# Side-chain swaps in a minibinder against a Desulfobacteraceae DnaJ domain-containing protein

The target is a DnaJ domain-containing protein from Desulfobacteraceae.

Target sequence: MLKSYLVLGLSLDATDQEIRKKYLQLVKAYSPEKTPETFKEITTAYESIKDQRSRAETELFSALKNMETSETLKSLAAYIKVKRRNPGLQELLNAIN

Starting binder: SNFTEKEAKELAYVITIMNEMRKIYNELAAKAKSDDEKDEVIDLIFFLNEKLTEYTKGFSKRIQRIARILFAELIKELRSQ

Folding the sequences together gives this model.
């Protein structure tokens, strides 16, 4: 998330309107025809932070990416695999906490 | 019955993502100034569940069912706060 703000040259408290305004300025300067790699980078950054839904989705999937390399995922998966019966709903909910 | 290794990993992903949704709710709801703003945070959690559903489309049907149950319980928990 921080990387996207840095790529666009924005402060972390930038509003949705400020993010959109900056993106439009950057795509005017870095057209896909002349600077395809830079255009792709600024567009990817914009799409990740453009509004609250985009920021929340980015946060969620960043956590998932980090989890894929985590020993915590391996430990939980091993615990689940060794259970002899389906855990009850309450048991699953307790595991979430 | 026992979960396969694939299903155990899939369930671990679902549980972790539910925990992340709870963290996102708690962070944003703490900033909410009205019941309307809290309702907007709940709507955001439903949107995130749509994305989880898309992500888990290739998971086993059993894990997809558990994910729906876990999400329903999460929403009940968040609405009770």
């Amino acid at each position: 998330m921080l990387k996207s703000y840095l790529v666009l040259g924005l402060s972390l408290d930038a509003t949705d309107q400020e993010i959109r305004k900056k993106y439009l300025q950057l795509v005017k300067a870095y057209s896909p025809e002349k600077t395809p790699e830079t255009f792709k980078e600024i567009t990817t950054a914009y799409e990740s932070i453009k509004d609250q839904r985009s920021r929340a989705e980015t946060e969620l999937f960043s956590a998932l990416k980090n989890m894929e390399t985590s020993e915590t995922l391996k430990s939980l998966a091993a615990y689940i695999k060794v259970k002899r019966r389906n855990p009850g709903l309450q048991e699953l909910l307790n595991a979430i906490n | 019955s026992n979960f396969t290794e694939k299903e155990a990993k899939e369930l671990a992903y679902v549980i972790t993502i539910m925990n992340e949704m709870r963290k996102i709710y708690n962070e944003l709801a703490a900033k909410a100034k009205s019941d309307d703003e809290k309702d907007e945070v709940i709507d955001l959690i439903f949107f995130l569940n749509e994305k989880l559903t898309e992500y888990t489309k290739g998971f086993s049907k059993r894990i997809q069912r558990i994910a729906r149950i876990l999400f329903a319980e999460l929403i009940k928990e968040l609405r009770s706060q």

Every structure here is computed rather than measured, as is every gain, loss or tie.

## Step 1: Phe47Arg

Phe47, in binder helix 2, rests against target Arg53. Swapping it for arginine is predicted to diminish binding. The variant cannot be placed reliably, so its contacts are unknown, but repulsion between two arginines is a plausible cause.

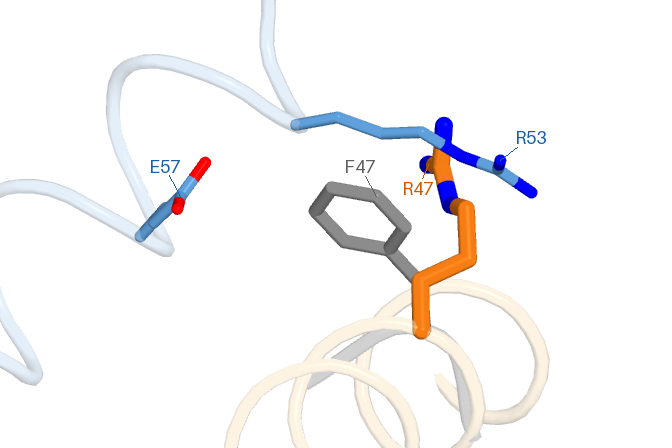
Phe47Arg overlaid on the parent pose near target Arg53 and Glu57, with the old side chain gray, the new one orange and target residues blue. Throughout, dashed lines are the polar contacts of just the one model drawn; the text follows the consensus of the predictions, so the two can differ.

## Step 2: Leu48Ile

Neighboring Leu48 sits against target Ala56, Glu57 and Leu60. With isoleucine, the modelled interaction gets weaker. No trustworthy pose emerges; branching closer to the backbone may fit this patch less well.

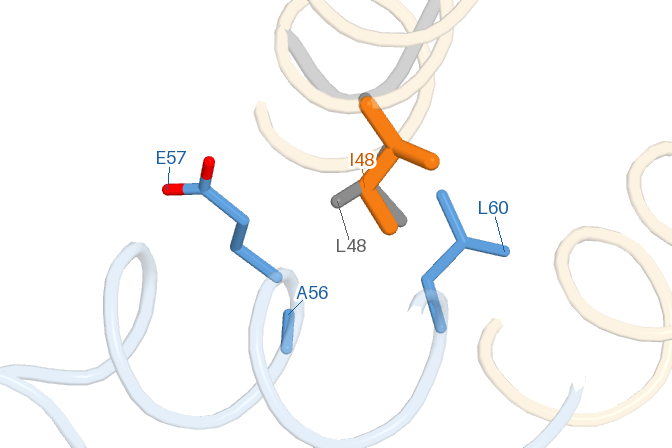
Leu48Ile overlaid on the parent pose beside target Ala56, Glu57 and Leu60.

## Step 3: Glu27Arg

In binder helix 1, Glu27 lies close to another negative charge, target Glu59. Predicted affinity is much higher with arginine. Arg27 forms a salt bridge with Glu59, so the gain probably comes from turning repulsion into attraction. This variant becomes the parent sequence.

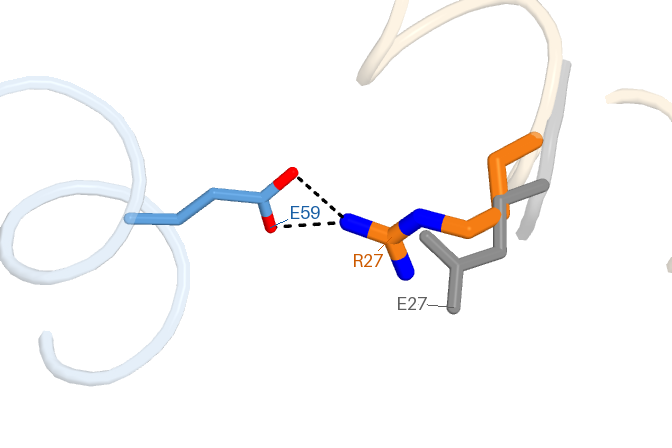
Glu27Arg and target Glu59.

## Step 4: Ala12Ile

Ala12, also in helix 1, nestles against target Leu73, Leu76 and Ala77. The modelled interface deteriorates sharply with isoleucine. The binder shifts, Ile12 meets target Met67, Ala78 and Tyr79 instead, and binder Glu5 loses its salt bridge to target Lys81. The original site seems too tight for the larger side chain.

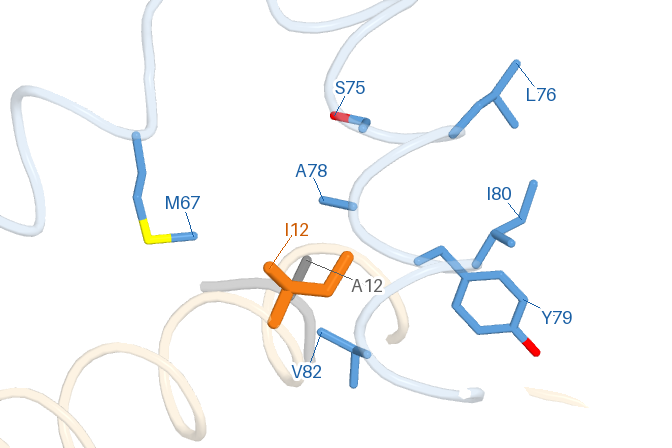
Ala12Ile among target residues including Met67, Leu76, Ala78 and Tyr79.

## Step 5: Leu11Phe

Leu11 in helix 1 touches target Ile80. Phenylalanine here is expected to hurt. The ring keeps Ile80 and adds target Leu92, but binder Ala12 and Leu70 lose target Ala77 and Leu89, respectively. Accommodating the ring may cost more than its new contact supplies.

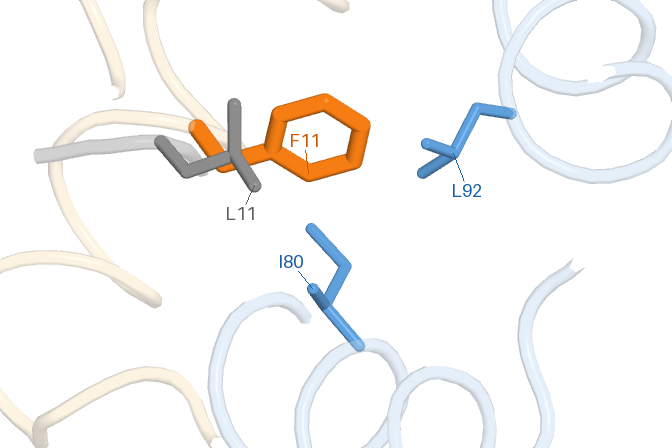
Leu11Phe with target Ile80 and Leu92.

## Step 6: Glu73Met

Binder Glu73, in helix 3, lies against target Leu89 and hydrogen-bonds to its backbone. Predicted affinity is lower with methionine. Met73 still touches Leu89, but the hydrogen bond is gone, which likely explains the drop.

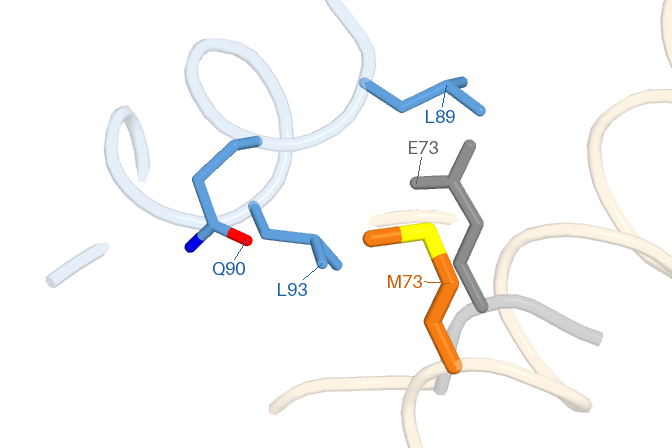
Glu73Met near target Leu89, Gln90 and Leu93.

## Step 7: Ile17Gly

Ile17 in helix 1 contacts target Leu60 and Leu64. Removing its side chain is predicted to boost binding. Gly17 only grazes those leucines, and the binder repositions: its Tyr13 gains target Met67, while its Glu5 loses the bridge to target Lys81 and its Glu20 approaches the like-charged target Glu59. Less bulk may let the helix settle better, though these mixed changes give no clear explanation. The parent sequence now carries Ile17Gly/Glu27Arg.

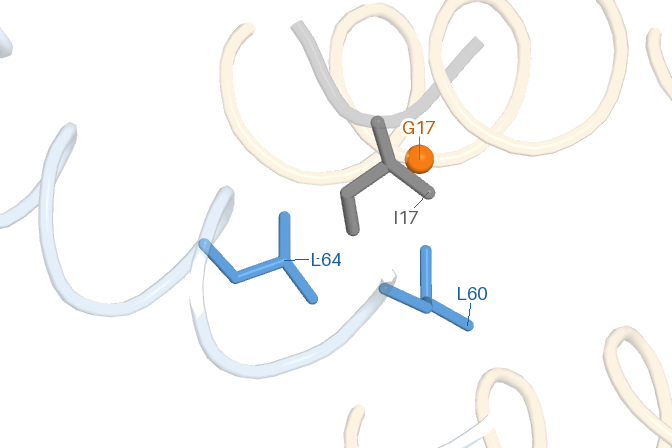
Ile17Gly opposite target Leu60 and Leu64.

## Step 8: Gly17Ala

This swap adds a methyl group to Gly17, which hardly reaches target Leu60 and Leu64. Predicted affinity is about the same. Ala17 contacts Leu64, and binder Tyr55 loses that residue. Either small residue appears acceptable, and the parent sequence keeps glycine.

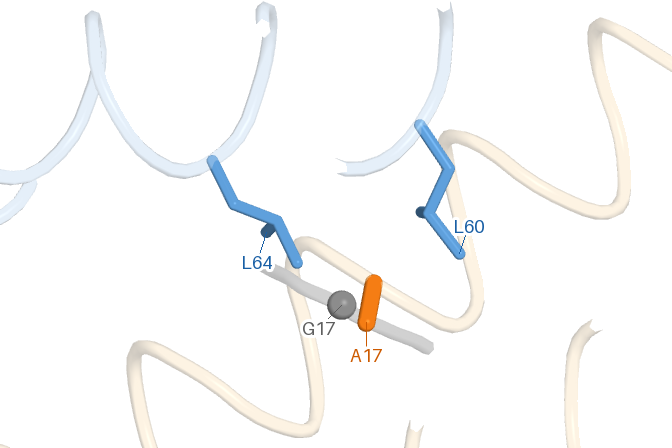
Gly17Ala opposite target Leu60 and Leu64.

## Step 9: Leu48Phe

Leu48 still lies against target Ala56, Glu57 and Leu60. With phenylalanine, the modelled interaction gets much weaker. There is no dependable pose to inspect. Since isoleucine also fares poorly, this site probably needs leucine's shape as well as its hydrophobicity.

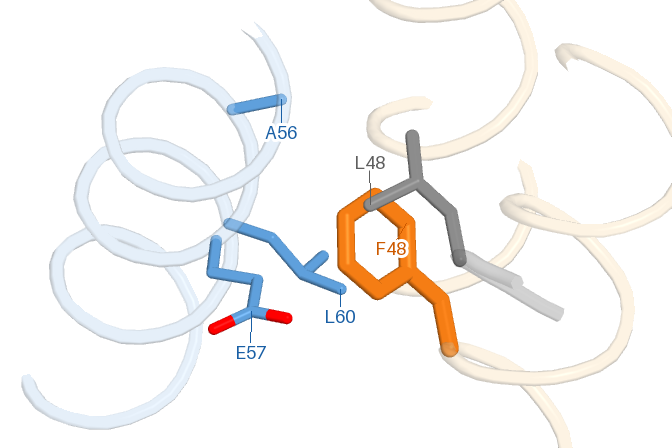
Leu48Phe with target Ala56, Glu57 and Leu60.

## Step 10: Phe3Leu

Phe3, in the binder's N-terminal loop, touches target Leu93 in the current pose. Leucine leaves predicted binding essentially unchanged. It retains Leu93 and adds target Tyr79, suggesting that the loop can use either hydrophobic side chain. Phe3 stays.

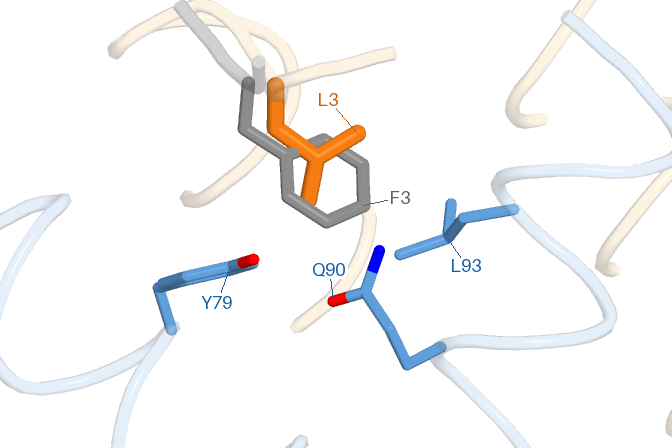
Phe3Leu near target Tyr79, Gln90 and Leu93.

## Step 11: Ala8Ile

Ala8 in helix 1 currently has no consistent contact with the target. Isoleucine is expected to neither help nor hurt. It just brushes target Leu76, probably burying too little surface to matter, and is not carried forward.

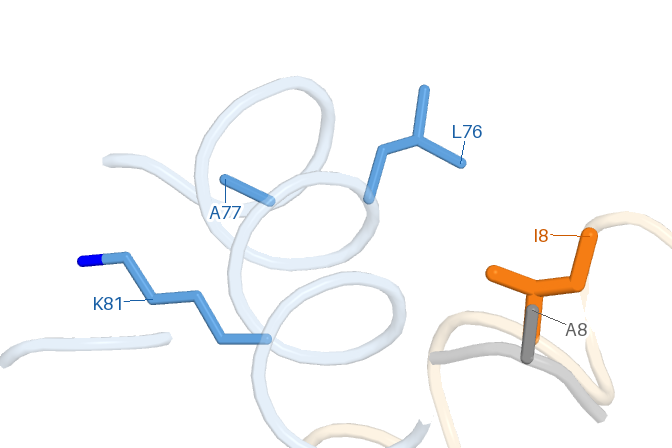
Ala8Ile near target Leu76, Ala77 and Lys81.

## Step 12: Leu52Phe

Binder Leu52, in helix 2, skims target Phe61 and Leu64. The modelled interface holds roughly level with phenylalanine. The ring makes fuller contact with Leu64, but this apparently adds little, and the parent sequence retains leucine.

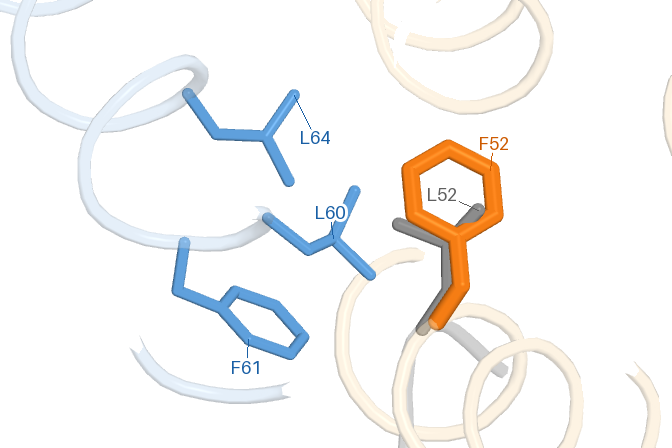
Leu52Phe beside target Leu60, Phe61 and Leu64.

## Step 13: Thr16Val

Thr16 in helix 1 faces target Leu64 and Met67. With valine, the modelled interface improves. Val16 keeps both contacts and adds target Ala63; replacing a hydroxyl with a methyl likely suits this nonpolar patch without adding much bulk. The pose also moves, restoring the bridge from binder Glu5 to target Lys81 and taking binder Phe3 from target Leu93 to Ile80 and Pro87. The swap joins the parent sequence.

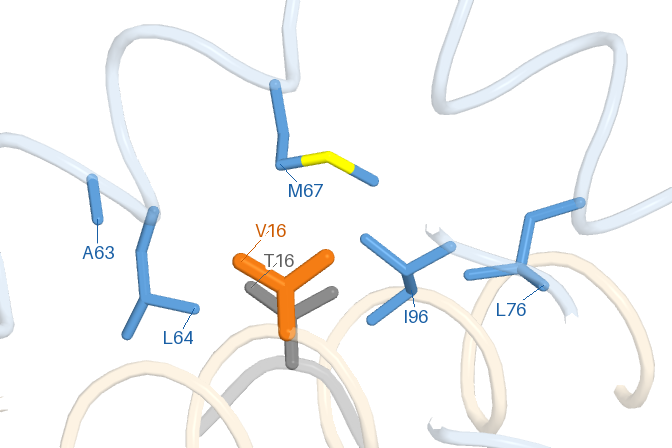
Thr16Val among target Ala63, Leu64, Met67, Leu76 and Ile96.

## Step 14: Leu44Glu

Leu44 in helix 2 spans target Gln52, Arg53 and Ala56. Glutamate is predicted to diminish binding. It forms a salt bridge with Arg53 but gives up the other two contacts, so the charge pair apparently cannot replace leucine's packing.

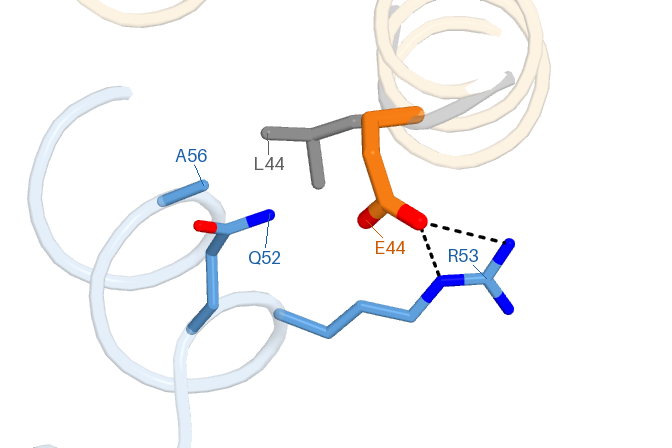
Leu44Glu with target Gln52, Arg53 and Ala56.

## Step 15: Leu44Tyr

Tyrosine now replaces the same leucine, which touches target Gln52, Arg53 and Ala56. Predicted affinity is far lower. Tyr44 loses Ala56, while farther away binder Tyr13 loses target Met67 and Leu73, and the bridge to target Lys81 breaks. Both replacements miss Ala56, suggesting that leucine's fit there matters.

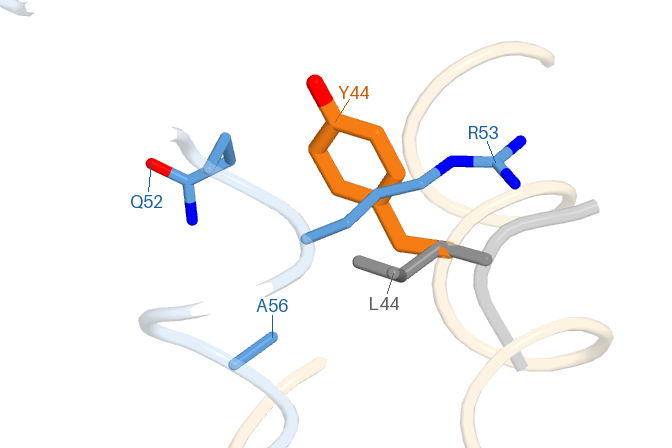
Leu44Tyr with target Gln52, Arg53 and Ala56.

## Step 16: Glu73Trp

Binder Glu73 still contacts target Leu89 and hydrogen-bonds to its backbone. The swap to tryptophan is expected to hurt. Trp73 finds no lasting partner, and binder Met18 also loses Leu89. As with methionine, the missing hydrogen bond is a likely cause.

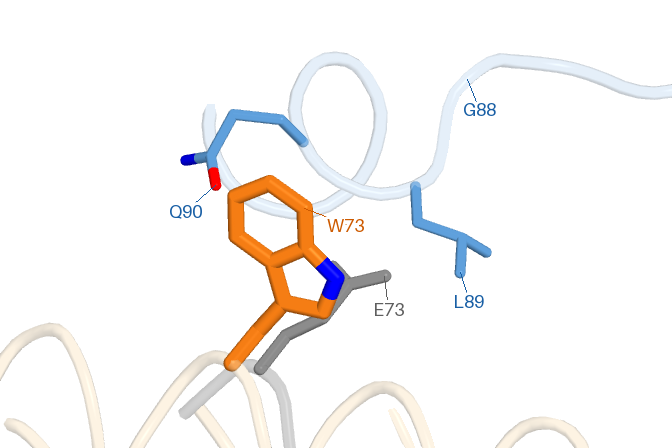
Glu73Trp near target Gly88, Leu89 and Gln90.

## The final design: Thr16Val/Ile17Gly/Glu27Arg

The best design in the series carries these three swaps. Its interface is modelled with confidence, and its predicted affinity is much higher than that of the starting binder.

Final sequence: SNFTEKEAKELAYVIVGMNEMRKIYNRLAAKAKSDDEKDEVIDLIFFLNEKLTEYTKGFSKRIQRIARILFAELIKELRSQ

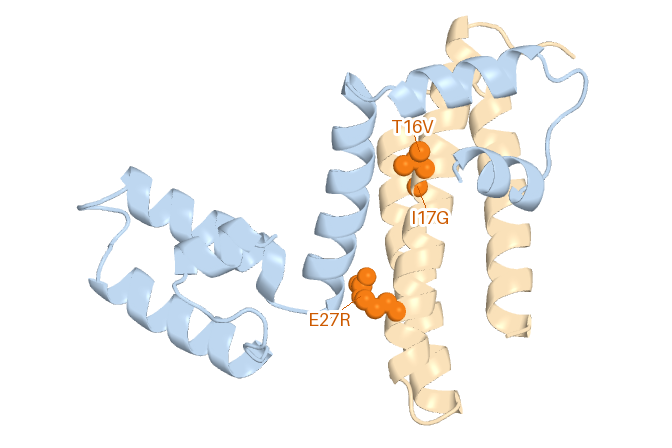
The final complex, with the target pale blue, the binder pale orange and the side chains that differ from the start as orange spheres.

## What this target wants from a binder

On binder helix 1, the predictions favor arginine at position 27 opposite target Glu59, the largest single gain. They also favor a compact nonpolar residue at 16, against target Ala63, Leu64 and Met67, and small residues nearby: alanine at 12, and glycine or alanine at 17.

On helix 2, they favor leucines at 44 and 48 around target Ala56, with Phe47 against target Arg53. On helix 3, they favor Glu73, which hydrogen-bonds to the backbone of target Leu89. Binder positions 3, 8 and 52 tolerate the hydrophobic swaps tried.

The predictions argue against like charges facing target Glu59 or Arg53 from binder positions 27 and 47, extra bulk at 11, 12, 44 or 48, and hydrophobic replacements at 73. A new contact, even a salt bridge, can come with weaker predicted binding when existing packing is lost.